# Side-chain replacements in an antibody Fv against a DUF4258 protein

The target is a DUF4258 domain-containing protein from a Candidatus Woesearchaeota archaeon: MIEISVHARVAMSEDGISEEEINMCLERGELEIKQLVQEEMRYGKQLEFKDKTIMVIYTYRKEGTRVITAYLIRRKKWQQNK

The starting binder is an antibody Fv: VH: QVQLQESGPGLVKPSETLSLTCTVSGGSVSNRYILWGWIRQPPGKGLEWIGSIYSDGVSNYNPSLKSRVTISVDTSKNQFSLKMNSMTAADTAVYYCARAQVLRLDVDTSPESIVINYWGQGTLVTVSS VL: QSALTQPPSVSGAPGQRVAISCTGSSANIGAGNGVHWYQQLPRTAPKLLIYGKNFLRSGVPDRFSGSQSGTSASLVITGLQPEDEADYFCQSDDNSLDAVVFGTGTKVTVL

Computed backbone of the complex, before any changes:
């Protein structure tokens, strides 16, 4: 079972990420990272779509997968826009 | 998955131009959110960023090398390349191509930072007469 | 010269804790830019170990951890193992140079 946290739903709205895209990333995405936060292991998967790439941060709970947040991969803006 | 392979001459004469190509497989160079970069390492020494490019041609170079370096992308061949003019013995190094992304440092809010998540195996370039 | 400075070498016995410092400036680490760490085994390409504050690359043991404060960062290896013997490099973005910068590198020796 996949549960999307309230925080993650806000982040998804801000970045234009749909629940379908979250589910596709969790199913097909590449496992990139893990992070231990307050004794809970978090994982990050990344999936490339036609016009965007998303990162989904999630953890495992008794009920299944819980999505902590998600965001668009963005480009570097250098100060040399001088 | 994504693989990067450098190709080009292993020997370059002083004052000549180095030309290297990186062939990408298992992924596309046309993704506009991926940085394609070059890094070098003189034998027994540290890493030096040469520069990077996005698929639309937006590039960034190490200021100390900028005057003699050009990085380009060829999306039709799924490749990107490095040209470095006026080679000297000090430029003898292993040259790596790399795939990088801007990733977040924190789950909530934080500066985004360039992370180099895929490296080629490296190719030694020796500058010698 | 390099914008990020590391000690040339550190050593420890198996099971010990070692720490590798990475010292930068207000233009890079001090600007809040992340610090990333790469492990380079002999005659191999570097590989991403940790980015930011403890985002470990998949497959990296949790005995590796990173931290940063002010203009400095640290990589800590607990429970040192023989396979940890390698060169380690820190990396950040530098806002003054508008470039990626690497640390000077640290050789970890397991005694």
């Amino acid at each position: 079972m996949i549960e999307i946290s309230v925080h993650a739903r806000v982040a998804m709205s801000e970045d234009g990420i749909s629940e379908e895209e979250i589910n596709m990333c969790l199913e097909r995405g590449e496992l990139e990272i893990k992070q231990l936060v307050q004794e809970e292991m978090r994982y990050g998967k990344q999936l490339e779509f036609k016009d965007k790439t998303i990162m989904v941060i999630y953890t495992y709970r008794k009920e299944g997968t819980r999505v902590i947040t998600a965001y668009l991969i963005r480009r570097k803006k250098w100060q040399q826009n001088k | 998955q994504v693989q990067l392979q450098e190709s080009g001459p292993g020997l370059v004469k002083p004052s000549e131009t180095l030309s290297l190509t990186c062939t990408v497989s298992g992924g596309s160079v046309s993704n506009r959110y991926i940085l394609w970069g070059w890094i070098r390492q003189p034998p027994g020494k540290g890493l030096e960023w040469i520069g990077s490019i996005y698929s639309d041609g937006v590039s960034n170079y190490n200021p100390s090398l900028k005057s003699r370096v050009t990085i380009s992308v060829d999306t039709s061949k799924n490749q990107f390349s490095l040209k470095m003019n006026s080679m000297t013995a000090a430029d003898t190094a292993v040259y790596y191509c790399a795939r990088a992304q801007v990733l977040r440092l924190d789950v909530d809010t934080s500066p985004e930072s360039i992370v180099i998540n895929y490296w080629g195996q490296g190719t030694l370039v020796t500058v010698s007469s | 010269q390099s914008a990020l400075t590391q000690p040339p070498s550190v050593s420890g016995a198996p099971g010990q804790r070692v720490a590798i410092s990475c010292t930068g400036s207000s233009a890079n680490i001090g600007a809040g830019n992340g610090v990333h760490w790469y492990q380079q085994l002999p005659r191999t390409a570097p590989k991403l170990l940790i980015y930011g504050k403890n985002f470990l690359r998949s497959g990296v043991p949790d005995r590796f951890s990173g931290s940063q404060s002010g203009t400095s960062a640290s990589l800590v290896i607990t429970g040192l193992q023989p396979e940890d013997e390698a060169d380690y490099f820190c990396q950040s973005d530098d806002n003054s140079l508008d470039a990626v910068v690497f640390g000077t590198g640290t050789k970890v020796t397991v005694l």

## The site

The Fv meets the target's strands around I33 and Y71, a helix at H7, and a basic loop containing R74, R75 and K76, followed by W78. Binder residues carry the prefix H: (heavy) or L: (light), target residues carry none, and numbering is sequential along each chain. The structures are modeled, so every effect on binding is a prediction and not a measurement. Each variant is compared with the baseline, the best design up to that point.

## The light-chain loops and CDR-H3

L:N54E + L:N95R probably leaves the binder holding the target about as tightly as the starting design does. In CDR-L2, L:N54 only grazes K34 and Q35, while the longer glutamate packs against Q35. In CDR-L3, L:R95 is as marginal to Q79 as the asparagine was. Elsewhere H:K66 gains a hydrogen bond to Q80 and L:D93 loses its packing on W78. The pair is not kept.

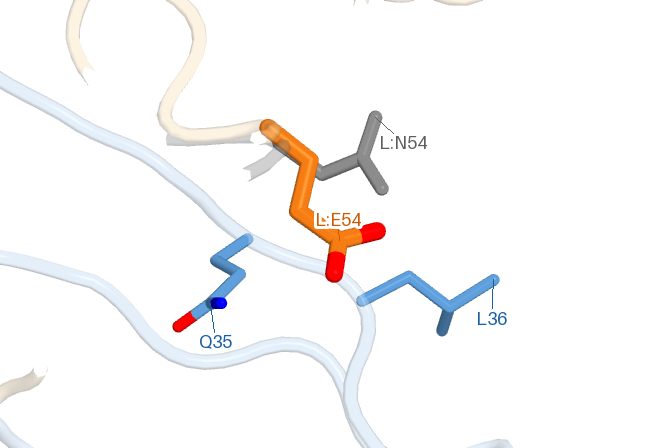
L:N54E beside Q35 and L36, with the old side chain in gray, the new one in orange and target residues in blue. These views use one predicted model apiece and draw its polar contacts as dashes; the discussion ignores those that don't recur across predictions.

The H:V107A variant is predicted to be about as good a binder as the baseline. This CDR-H3 valine packs against I57 and T69, whereas alanine only brushes H7 and T69. The valine's packing therefore seems to contribute little, though the baseline retains it.

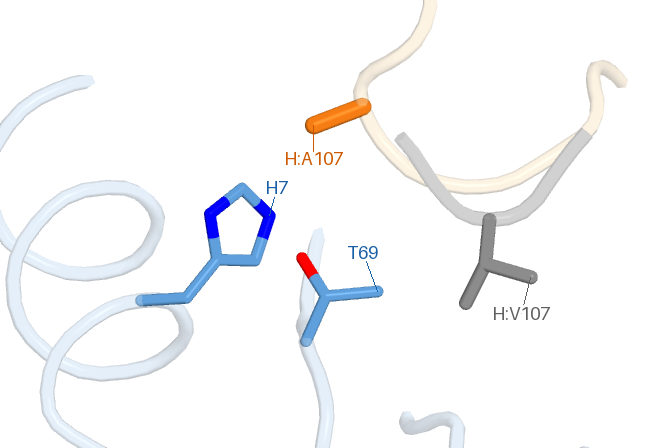
H:V107A near H7 and T69, with the old binder laid onto the new pose.

As a result of L:S58N, predicted affinity increases. The CDR-L2 serine packs on L31 and forms a backbone-to-backbone hydrogen bond with E32. Asparagine preserves both and also packs against E32, plausibly seating the loop better along the strand. A salt bridge appears between H:R104 and D15 as well, so the benefit may not be wholly local. This variant becomes the baseline.

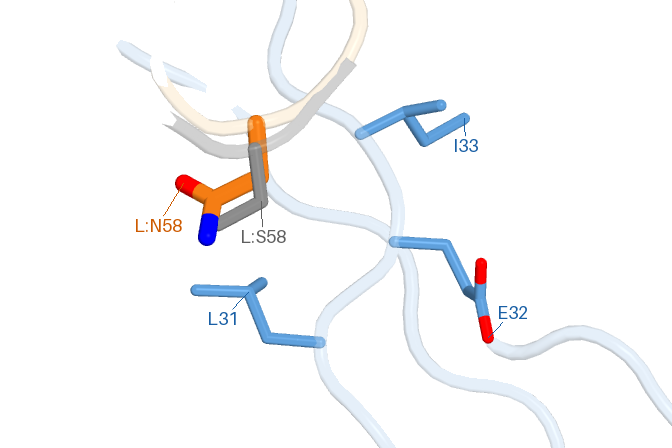
L:S58N with L31, E32 and I33.

Under H:V102E + H:V107L, the computed affinity moves downward. Glutamate at H:102 packs on R74, R75 and K76 as valine does, but forms no salt bridge despite its charge. Leucine at H:107 trades I57, T69 and a backbone hydrogen bond to H7 for packing on Y71, and H:Y33 loses contact with I73. A poorly accommodated charge or excess bulk could be responsible, and both valines stay.

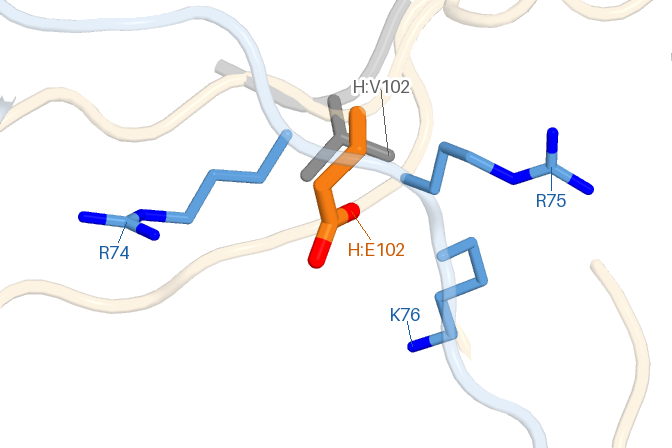
H:V102E against R74, R75 and K76.

Against the baseline, L:N54H is predicted to be weaker and is set aside. Histidine packs on Q35 where asparagine scarcely reaches it, but the salt bridge from H:R104 to D15 disappears. Since glutamate also reached Q35 without a net gain in its variant, that contact appears to be worth little.

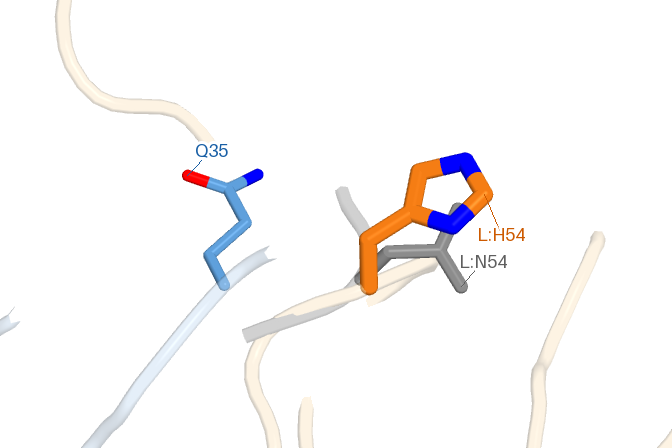
L:N54H next to Q35.

## CDR-H3 across the strands and basic loop

H:L103P probably leaves binding about as tight as before. Leucine lightly touches Q46, M55, Y71 and I73, and proline just Y71 and I73, while neighboring H:V102 loses its packing on R75. So loose a fit may explain why even a backbone-restricting residue is tolerated. The baseline is unchanged.

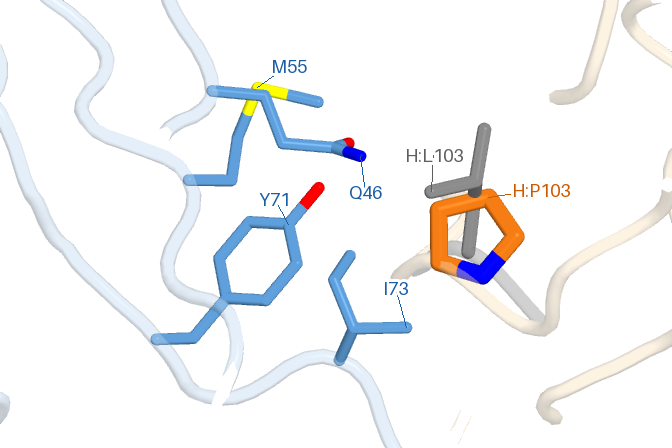
H:L103P with Q46, M55, Y71 and I73.

The H:I114Q + H:Y118K variant is modeled as a worse binder and is dropped. H:I114 packs against K76 and W78, while glutamine hardly reaches W78. H:Y118 only skims E32, and lysine makes no lasting contact. H:V102 also lets go of R75, and H:E112 loses its salt bridge to R74. Removing a hydrophobic partner for the tryptophan is a plausible cause, although the replacements are not separated.

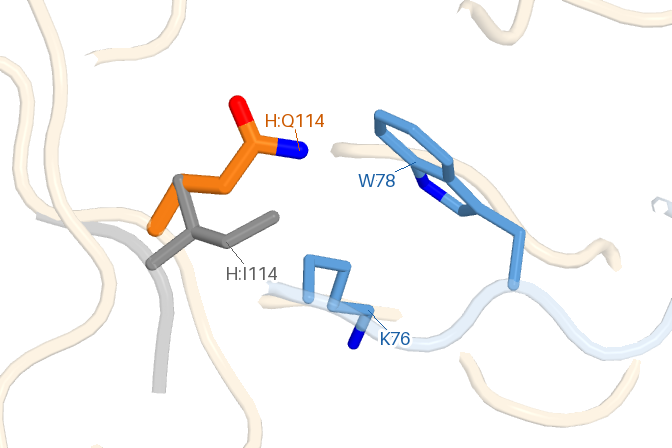
H:I114Q beside K76 and W78.

With H:Q101L + H:L103I, expected affinity decreases. H:Q101 hydrogen-bonds to Q46, which a leucine side chain cannot do, and the leucine packs on E32 instead. Isoleucine at H:103 exchanges the light contacts around I73 for packing on I33. Also lost are H:V102 on R75, the H:R104 bridge to D15 and the backbone bond between L:L56 and K34. The pair seems to unsettle both chains and is not carried forward.

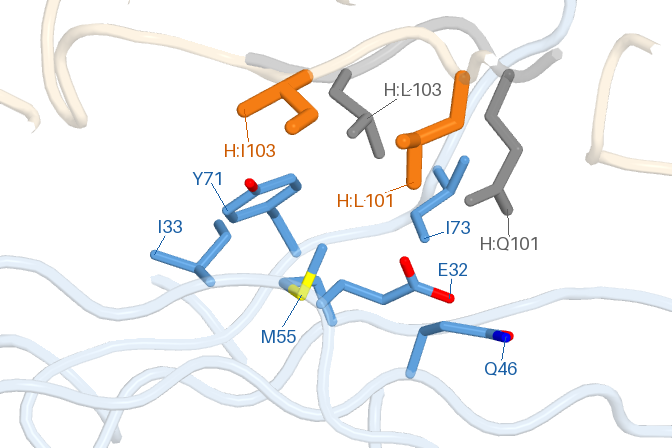
H:Q101L + H:L103I among E32, I33, Q46, M55, Y71 and I73.

## The target's C-terminal segment

Under L:A99I, predicted affinity moves upward, giving a new baseline. Both residues at this CDR-L3 position barely reach W78, so direct contact does not explain the gain. Changes gather at Q80: H:N60 packs against it, H:Y61 gains a backbone hydrogen bond to it, and L:D98 swaps packing for such a bond. The larger side chain may act indirectly, by shaping the surface that receives the target's tail.

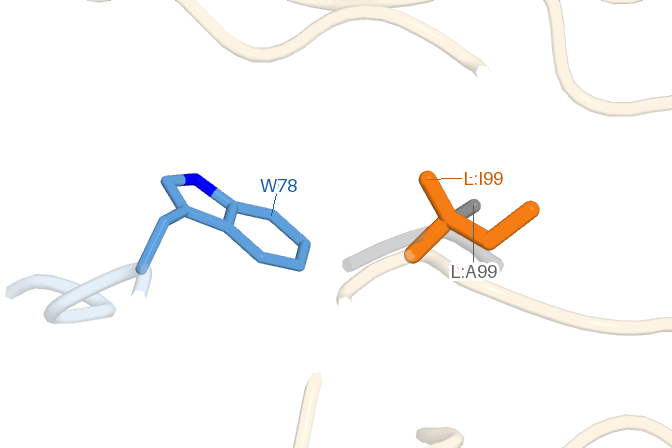
L:A99I near W78.

Relative to this baseline, H:V102T is computed to be weaker. Threonine resembles valine in shape and adds a hydrogen bond to the R74 backbone, but of the packing on R74, R75 and K76 it loses that on R75. H:E112 gains packing on R74 and L:D93 on W78, while heavy-chain contacts with Q80 and N81 vanish. Together with the glutamate variant, this suggests that the position prefers a nonpolar group against the aliphatic stems of the basic residues. Valine stays.

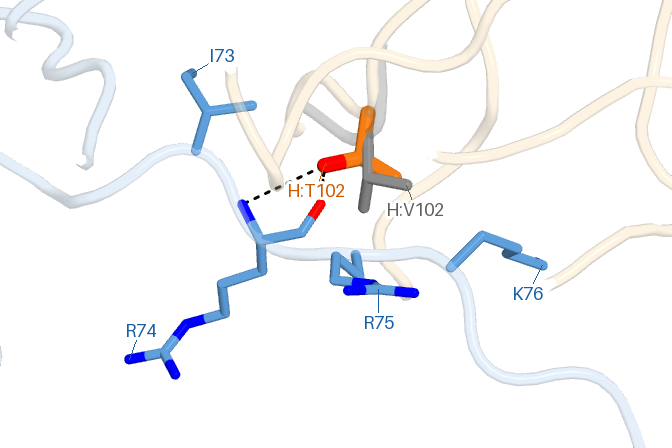
H:V102T with I73, R74, R75 and K76.

H:E112Y probably leaves the binder holding the target less tightly. In this baseline the glutamate is only just in touch with R74, whereas tyrosine packs on it and hydrogen-bonds to it, and the like charges of H:R104 and R74 are no longer close. These contacts do not account for the decline. Perhaps a negative charge near the basic loop helps even at a distance. The glutamate is retained.

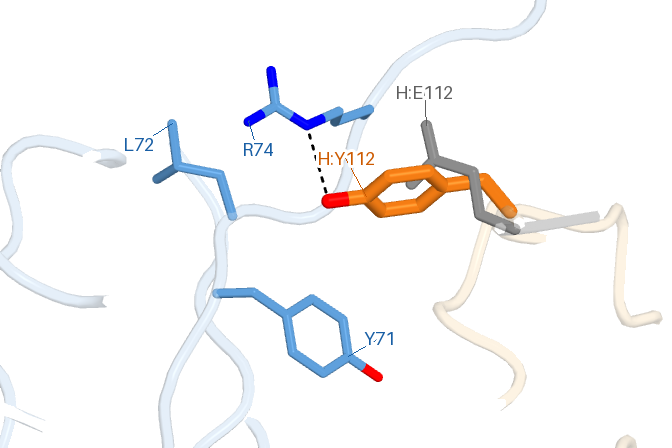
H:E112Y with Y71, L72 and R74.

The H:V58L + H:R104I variant is predicted to be a far worse binder and is discarded. In CDR-H2, leucine packs on N81 just as valine does. H:R104, despite lying near positive R74, packs on Y71 and binds it through a backbone hydrogen bond, whereas isoleucine barely meets either residue. H:V107 loses H7 and I68, and L:N58 loses its backbone bond to E32. The arginine probably anchors CDR-H3, though it is not tested alone.

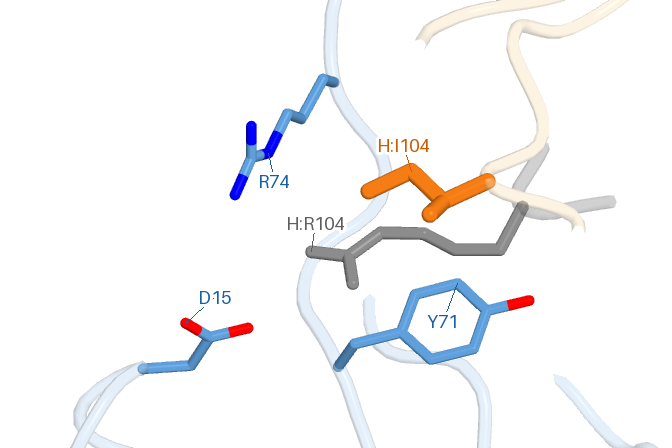
H:R104I with D15, Y71 and R74.

## Around I73 and I33

As a result of H:Y33D + H:L105V, modeled affinity increases, and the pair enters the baseline. The CDR-H1 tyrosine packs on K52, I73, R74 and R75, while the smaller aspartate keeps only I73. Neither residue at H:105 holds a steady target contact. H:Q101 and H:L103 now pack on I73 and L:D93 on W78, although heavy-chain contacts with Q80 and N81 are lost. Aspartate may suit the basic surroundings or make room for CDR-H3, but valine could equally be reshaping that loop.

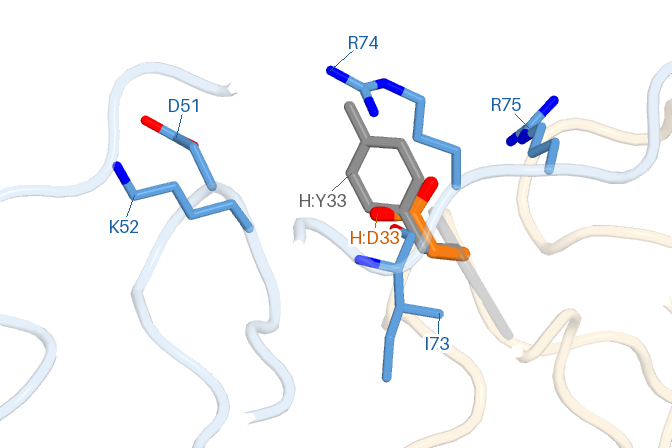
H:Y33D with D51, K52, I73, R74 and R75.

Under L:F55Y, expected affinity moves downward. Either ring at this CDR-L2 position packs on I33 and Q35, so the contacts offer no explanation. The added hydroxyl may be costly to bury without a hydrogen-bond partner, and phenylalanine stays.

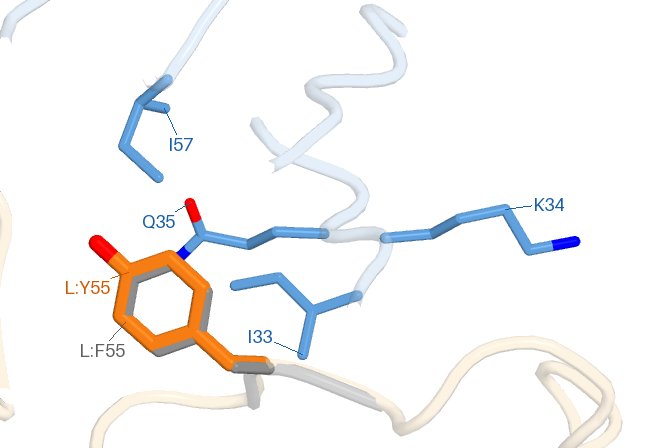
L:F55Y with I33, K34, Q35 and I57.

H:L103F is predicted to be roughly equivalent to the baseline. Phenylalanine keeps leucine's packing on I73 and extends to M55, while H:D33 shifts from I73 to R74. As with proline, the position seems accommodating without rewarding the change, and leucine is kept.

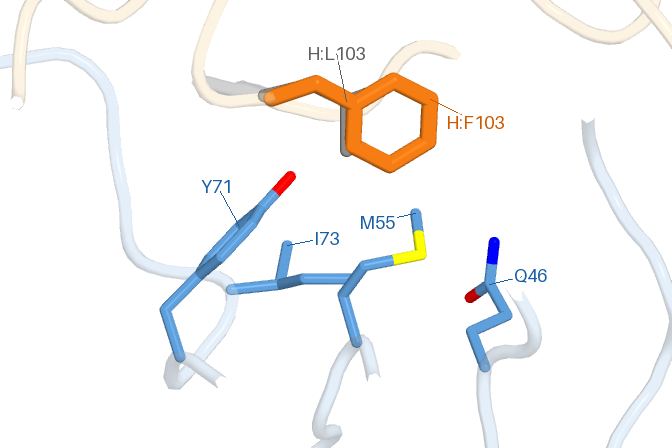
H:L103F with Q46, M55, Y71 and I73.

## What the target asks of a binder

The best design carries H:Y33D + H:L105V + L:S58N + L:A99I. It is predicted to bind far better than the starting Fv, with a confidently modeled interface.

Its sequence is: VH: QVQLQESGPGLVKPSETLSLTCTVSGGSVSNRDILWGWIRQPPGKGLEWIGSIYSDGVSNYNPSLKSRVTISVDTSKNQFSLKMNSMTAADTAVYYCARAQVLRVDVDTSPESIVINYWGQGTLVTVSS VL: QSALTQPPSVSGAPGQRVAISCTGSSANIGAGNGVHWYQQLPRTAPKLLIYGKNFLRNGVPDRFSGSQSGTSASLVITGLQPEDEADYFCQSDDNSLDIVVFGTGTKVTVL

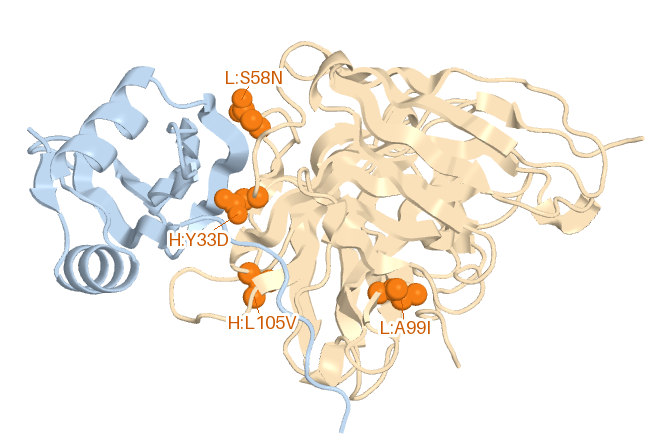
The whole final complex, with the target in pale blue, the binder in pale orange and side chains that differ from the start as orange spheres.

Along the L31 to Q35 strand, the predictions favor backbone hydrogen bonds from L:L56 and L:N58, with a plain aromatic ring at L:55 against I33. In CDR-H3, they favor valine at H:102 against the basic loop. Paired replacements suggest, less firmly, keeping glutamine at H:101 for Q46, arginine at H:104 for Y71 and D15, and a hydrophobic residue at H:114 for K76 and W78.

Acidic residues border the basic loop: H:D56 pairs with R75 and L:D93 with K76, and the favored design also has H:E112 and H:D33, the latter introduced together with H:V105. Isoleucine is preferred to alanine at L:99, apparently for indirect reasons. H:103 tolerates proline or phenylalanine, and H:107 tolerates alanine.

The predictions argue against polar residues at H:102, histidine at L:54, tyrosine at L:55 or H:112, and above all the combination H:V58L + H:R104I. An added local contact is not enough to raise predicted affinity, particularly when contacts elsewhere give way.